# Designing a minibinder for Staphylococcus restriction endonuclease subunit S

How does a small protein grip a surface that water already suits so well? This site on Staphylococcus restriction endonuclease subunit S consists mostly of loops, with amides, hydroxyls and arginines around small nonpolar patches. A binder must compensate for the hydrogen bonds to water that it displaces.

Target sequence: MEFKKYLLSEISDYKTGRLNSNAAIENGKYKFFTCAPNPLTINSYSYDDDVILLAGNNANGIFHINRFNGKFDAYQRTYIIKPKFDVIDIDYLYYYLKFKLNFLRSQSIEVG

Starting binder: MKIEVEEEDDGSFVYRAEDLIIVVFRNDDGTLAVEVYDKNGEFLALLVATSDGSKITKLTKKPVSSRTLRIVRAVLKEYLKQ

The two are predicted to dock like this:
């Protein structure tokens, strides 16, 4: 059974942000999602979308997941995730991923 | 101090030093993103260093102890030997 290996890629599309970590601006207008559990801020945005943001480190198996709809930007090591299919509710996908991350600590969610 | 390192697929380097996990990732402008986690993997700080490691700026608000900065500087020194 190979279901585990391809679970994330089978139900979601994902990409990373494009900004350097030091792009953050204190008291900025928009959210800037990084490896920190809560977003930083920034004065520009590259995305205006309904998404899930996932960041963390494979080495420790702990990931931070955020649910957001609006204008934002993201760090190069932050994943921007959407459902692959219209029938998949994004809130359902969000809670599914939160549950699976706790279950798959030793396994990478990041597809290389 | 004993410092272990592993390179990740995205070009980041994960260091294990004392009770810290420290991730170093080179930004496009040559500065170094430094992500600091405790031994349990809990986020402690996001720092940025100059390309030569000489200046470190904290991007997140939570205080960072002098001990943690000493370990970060040792990790950066190890990173820059590459």
């Amino acid at each position: 059974m190979e279901f585990k290996k391809y679970l994330l890629s089978e139900i979601s599309d994902y990409k990373t942000g494009r900004l350097n970590s030091n792009a953050a601006i204190e008291n900025g207008k928009y959210k800037f999602f990084t490896c920190a559990p809560n977003p930083l801020t920034i004065n520009s945005y590259s995305y205006d979308d309904d998404v899930i943001l996932l960041a963390g480190n494979n080495a420790n198996g702990i990931f931070h997941i955020n649910r957001f709809n609006g204008k934002f930007d993201a760090y190069q090591r932050t994943y921007i995730i959407k459902p692959k299919f219209d029938v998949i509710d994004i809130d359902y996908l969000y809670y599914y991923l939160k549950f699976k991350l706790n279950f798959l600590r030793s396994q990478s969610i990041e597809v290389g | 101090m004993k410092i272990e390192v592993e390179e990740e697929d995205d070009g980041s380097f994960v260091y294990r030093a004392e009770d810290l996990i420290i991730v170093v990732f080179r930004n496009d402008d040559g500065t170094l993103a430094v992500e600091v986690y405790d031994k349990n993997g809990e986020f402690l700080a996001l720092l940025v260093a100059t390309s030569d490691g000489s200046k470190i700026t904290k991007l997140t608000k939570k205080p960072v102890s002098s001990r943690t900065l000493r370990i970060v500087r040792a990790v950066l020194k190890e990173y820059l030997k590459q």

The binder meets the site with its strands and connecting loops. All structures and mutation effects here come from computational prediction rather than measurement. Each design modifies the parent, the best binder so far. Target residues are labelled as such; all others are the binder's.

## The strands and their neighbouring loops

Problem: What does R16Q+T60K do?

Solution: Predicted affinity decreases. On strand 2, R16 hydrogen bonds to the backbone of target A59, whereas the shorter glutamine finds no lasting partner. Loop position 60 only grazes the target either way. N27 also loses its bond to the backbone of target S21, so the cost may extend beyond the mutated positions.

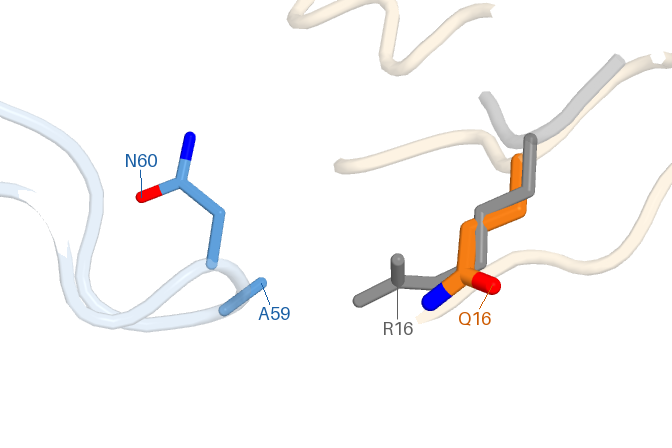
R16Q near target A59 and N60, with the old side chain gray, the new one orange and target residues blue. Only one of the repeated predictions is pictured each time, with dashes for its possible hydrogen bonds; a bond that most other predictions lack is treated as absent in the text.

Problem: How does I21Y+N27V+A33W fare?

Solution: The modelled interface deteriorates sharply, leaving no reliable pose. In the parent's strand 3, I21 rests on target N60 and N27 hydrogen bonds to target S21, while A33 on strand 4 skims target Y75. Valine's side chain cannot hydrogen bond, and the added rings may crowd the interface.

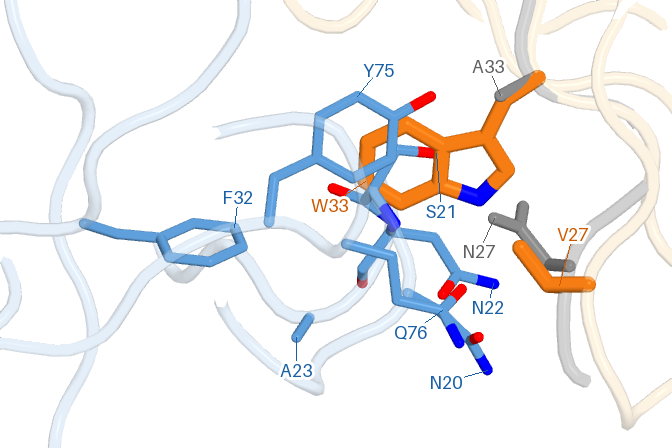
A33W+N27V overlaid on the parent's pose, near target N20, S21 and Y75.

Problem: What follows from Y37F+F43L?

Solution: The modelled interaction gets weaker, and its geometry becomes uncertain. Y37 on strand 4 originally meets target N57, while loop residue F43 covers target C35, A36 and P37. Aromatic rings often sit well against proline, a fit that leucine may not reproduce.

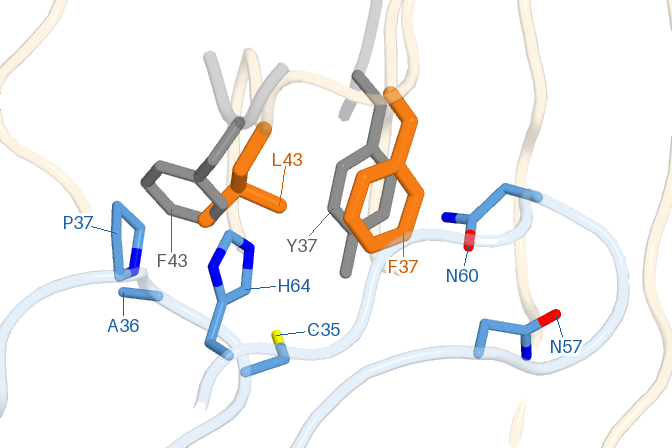
Y37F+F43L beside target C35, A36, P37 and N57.

Problem: And F25Y+G41H?

Solution: Predicted affinity falls. In the parent, F25 on strand 3 lies against target Q76 and R77, and loop residue G41 brushes target N60 and I62. Both mutations add bulk and polarity, but without a dependable pose the cause stays open.

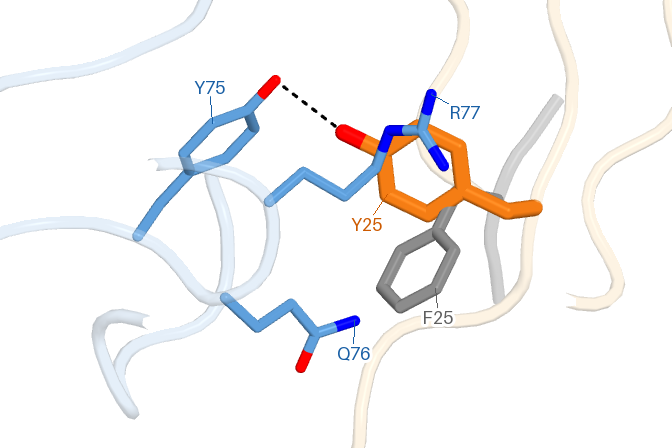
F25Y with target Y75, Q76 and R77.

Problem: What happens with Y37H+F43M?

Solution: The modelled interaction gets much weaker, with no settled placement. Histidine offers a smaller, more polar ring where Y37 meets target N57, and flexible methionine replaces the flat face over target P37. Either could loosen the packing.

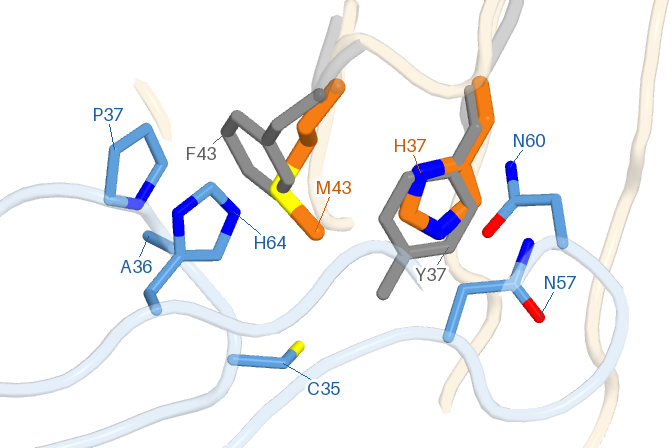
Y37H+F43M near target C35, A36, P37 and N57.

Problem: Where does D29N+Y37F lead?

Solution: Predicted affinity is about unchanged, and the parent stays. Loop position 29 loses its hydrogen bond to target N22, while F37 still contacts target N57. The tyrosine hydroxyl seems dispensable, which makes F43L the likelier liability in Y37F+F43L.

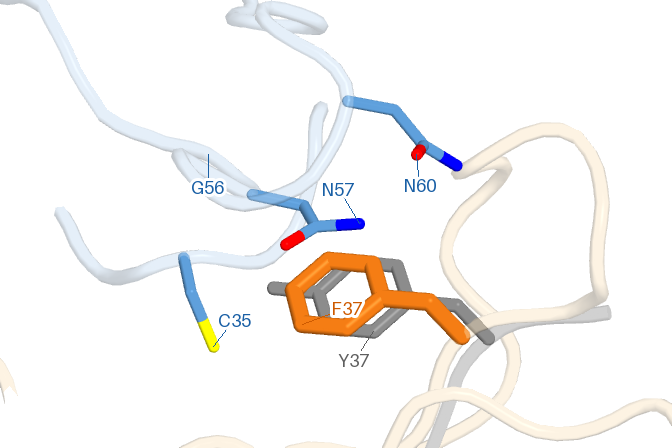
Y37F among target C35, G56, N57 and N60.

## Around target R77

Problem: What is the effect of F25Q+E35Q?

Solution: Predicted affinity drops steeply, and no convincing pose emerges. On strand 4, the parent's E35 forms a salt bridge with target R77 and a hydrogen bond with target Y75. The glutamines remove both that charge and the ring lying against the same arginine, plausibly undoing complementary ways of holding it.

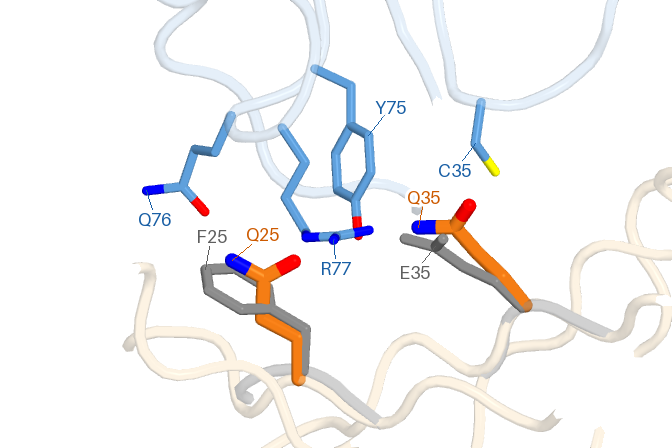
F25Q+E35Q placed on the parent's pose, with target C35, Y75, Q76 and R77.

Problem: How about E35R+E42A?

Solution: The modelled interface deteriorates greatly and has no clear arrangement. Loop residue E42 has no stable target contact to lose. Suspicion therefore falls on E35R, which puts a positive charge where target R77 had a negative partner.

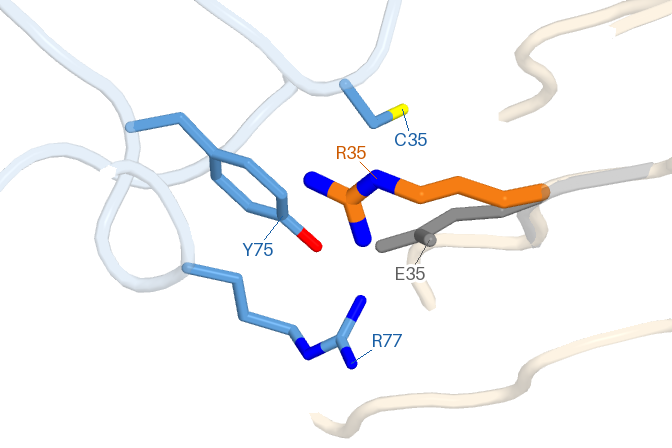
E35R superimposed on the parent's pose, near target C35, Y75 and R77.

Problem: What comes of D10I+E35K?

Solution: A much weaker modelled interaction results, again without a trustworthy pose. Loop residue D10, like E35, pairs with target R77 in the parent. One acid becomes nonpolar and the other positive, probably exchanging attraction for repulsion.

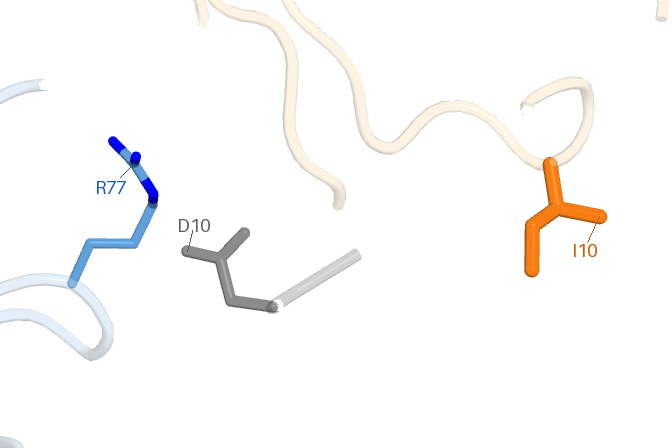
D10I laid onto the parent's pose beside target R77.

## The patches around target S21 and I62

Problem: How does I21L+N27I+L59I compare with the parent?

Solution: Predicted affinity is far lower, and the binder's placement is unresolved. I21 against target N60 and loop residue L59 against target S21 change only their branching. N27I is the larger chemical change, removing hydrogen bonds to target S21, though its share of the loss is unknown.

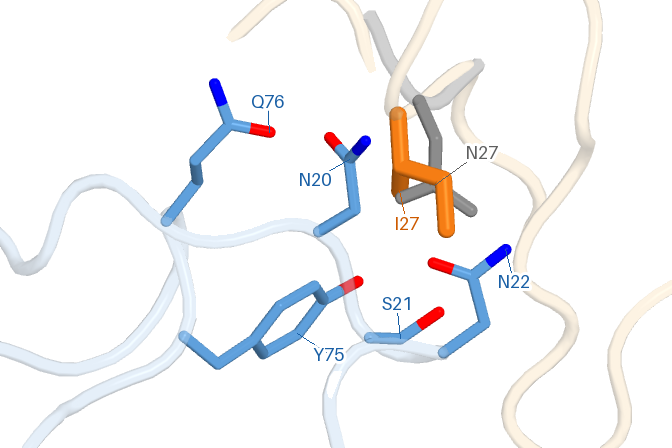
N27I overlaid on the parent's pose, near target N20, S21, Y75 and Q76.

Problem: What does N27D+G41M+L59K do?

Solution: Predicted affinity increases greatly, and this design becomes the parent. D27 keeps the hydrogen bond to the backbone of target S21 and adds one to target Y75, which E35 releases. M41 reaches target N60 and I62, which glycine hardly touches. K59 trades leucine's packing against target S21 for hydrogen bonds to the backbone of target N22 and A24.

Nearby, the D28 backbone now bonds to target Q76, and D29 switches from target N22 to target N20. Carboxylates accept hydrogen bonds and lysine donates them, which plausibly suits this polar patch, but no single mutation can claim the gain.

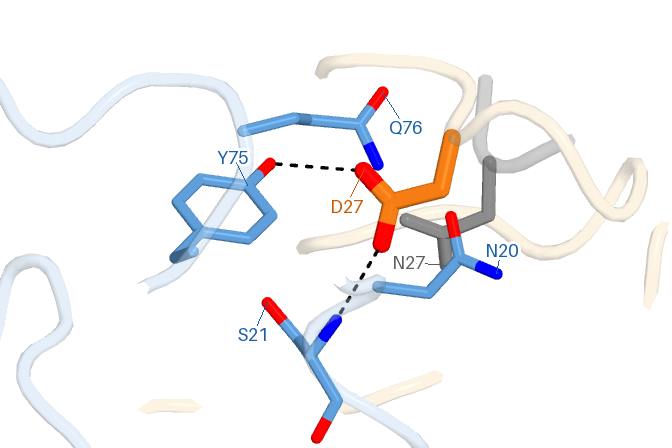
N27D among target N20, S21, Y75 and Q76.

Problem: What should we expect from I21V+T31S?

Solution: The modelled interaction gets much weaker. Position 21 now lacks a persistent contact with either side chain, and position 31 on strand 4 merely skims target N22, so direct contacts explain little. The effect may be indirect: D27 loses packing against target Y75 and Q76, and D28 loses its backbone bond.

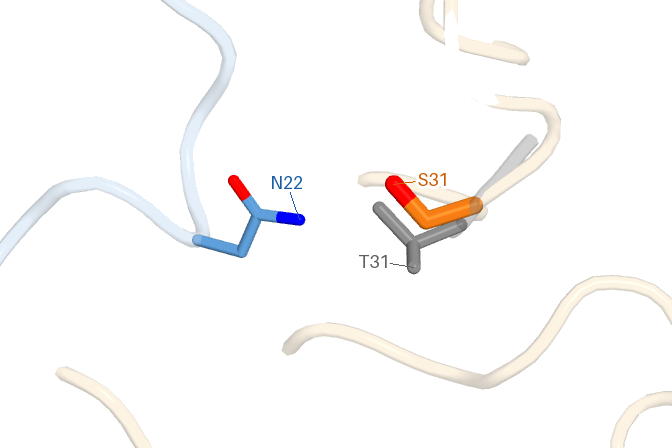
T31S beside target N22.

Problem: And M41D+K61E+A74E?

Solution: The modelled interface deteriorates. D41 still meets target N60 and I62, while loop position 61 and helix position 74 make no regular contact before or after. A carboxylate beside isoleucine may be costly to dehydrate, although D27 also loses packing.

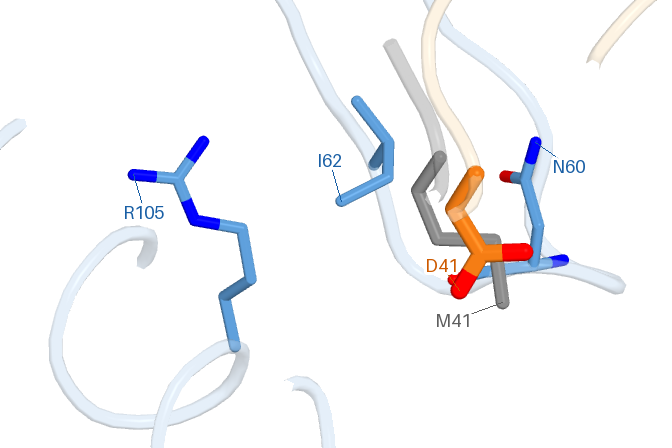
M41D with target N60, I62 and R105.

## Target Y75 and the surface around target P37

Problem: What follows from F25H+M41A?

Solution: The modelled interaction gets stronger, and both mutations pass into the new parent. H25 preserves the ring contact with target Q76 and R77 and adds a hydrogen bond to target Y75. A41 gives up target N60 but still touches target I62. Histidine's ability to both pack and bond is an appealing explanation, though the alanine may contribute.

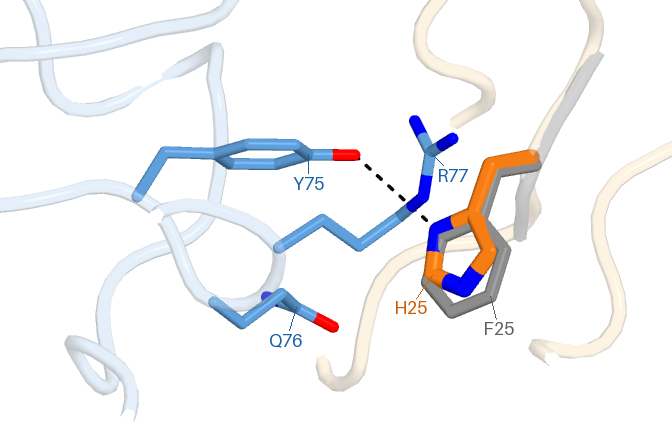
F25H against target Y75, Q76 and R77.

Problem: How does A41S+F43L fare?

Solution: Predicted affinity decreases sharply. S41 keeps the contact with target I62 but brings a hydroxyl to that nonpolar side chain. L43 reaches target A36 and P37 yet misses target C35, and L46 on strand 5 loses target S21 and T34. Thinner coverage of this surface probably matters.

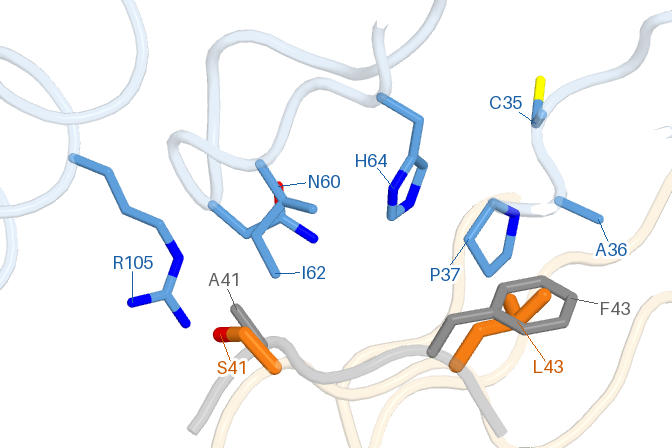
A41S+F43L near target C35, A36, P37 and I62.

Problem: What happens with D10I+D27S+D28N?

Solution: The modelled interface deteriorates severely. I10 forfeits the salt bridge to target R77. S27 and loop residue N28 both hydrogen bond to target Q76, but D27's bonds to target S21 and Y75 disappear, as does H25's bond to target Y75. The replacement contacts apparently cannot make up for that network.

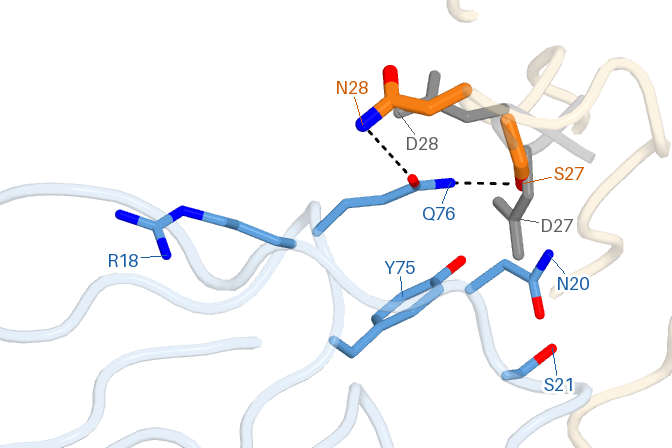
D27S+D28N with target N20, S21, Y75 and Q76.

Problem: Where does R16Q+Y37R lead?

Solution: Predicted affinity falls a long way. R16 hydrogen bonds to target N60 in this parent, and glutamine loses that link. R37 retains tyrosine's contact with target I62 and gains a bond to target H64, but E35's salt bridge to target R77 breaks. A new bond may thus come at a greater cost elsewhere.

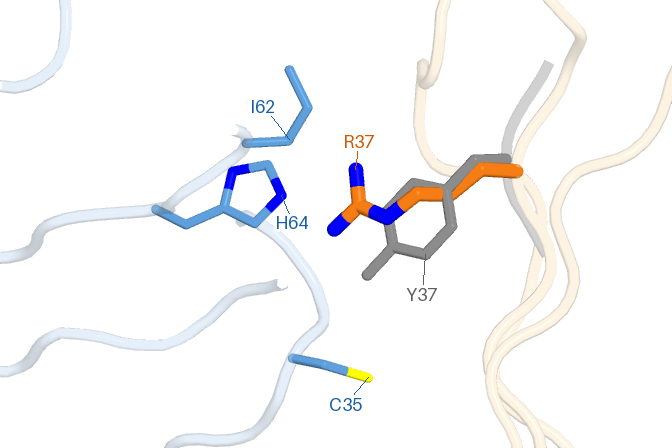
Y37R beside target C35, I62 and H64.

Problem: What is the effect of H25Y+F43L?

Solution: The modelled interaction becomes far weaker, with no credible pose. The larger tyrosine may be unable to reproduce histidine's bond to target Y75, and leucine removes the ring over target C35, A36 and P37. Their effects cannot be separated here.

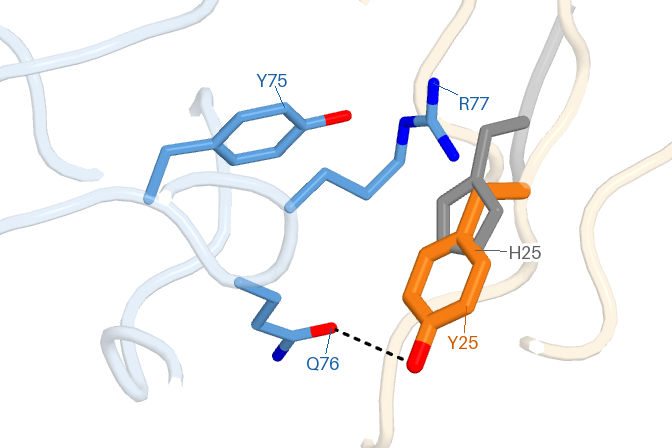
H25Y near target Y75, Q76 and R77.

## The whole interface

The best design overall carries F25H+N27D+G41A+L59K, with a confidently modelled interface and much higher predicted affinity than the starting binder.

Final binder: MKIEVEEEDDGSFVYRAEDLIIVVHRDDDGTLAVEVYDKNAEFLALLVATSDGSKITKKTKKPVSSRTLRIVRAVLKEYLKQ

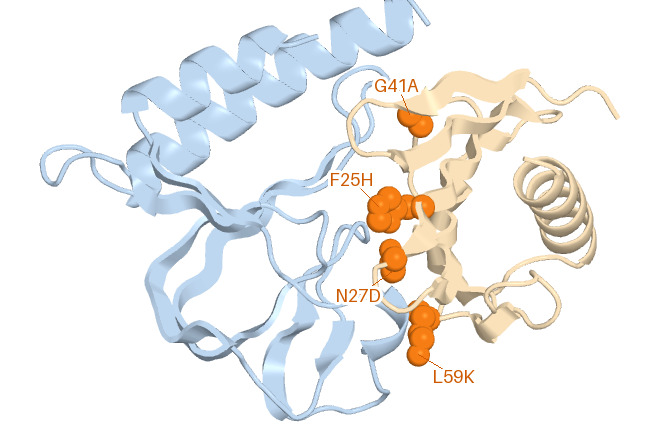
The final complex, with the target pale blue, the binder pale orange and side chains that differ from the start as orange spheres.

What, then, does this target want? The predictions favor acids at binder positions 10 and 35 to pair with target R77. They also favor a compact polar ring at 25 and a carboxylate at 27, both bonding to target Y75. Long hydrogen bond donors complete the polar network, with R16 reaching target N60 and K59 reaching the backbone of target N22 and A24.

For packing, the favored designs keep phenylalanine at 43 over target C35, A36 and P37, with L46 alongside. They place an aromatic residue at 37 and a nonpolar one at 41 against target I62.

Because the mutations come in groups, each preference remains an inference. Together, the predictions argue against neutralizing or reversing the acids facing target R77, putting a hydrophobic residue at 27 or a polar one at 41, and giving up the ring at 43.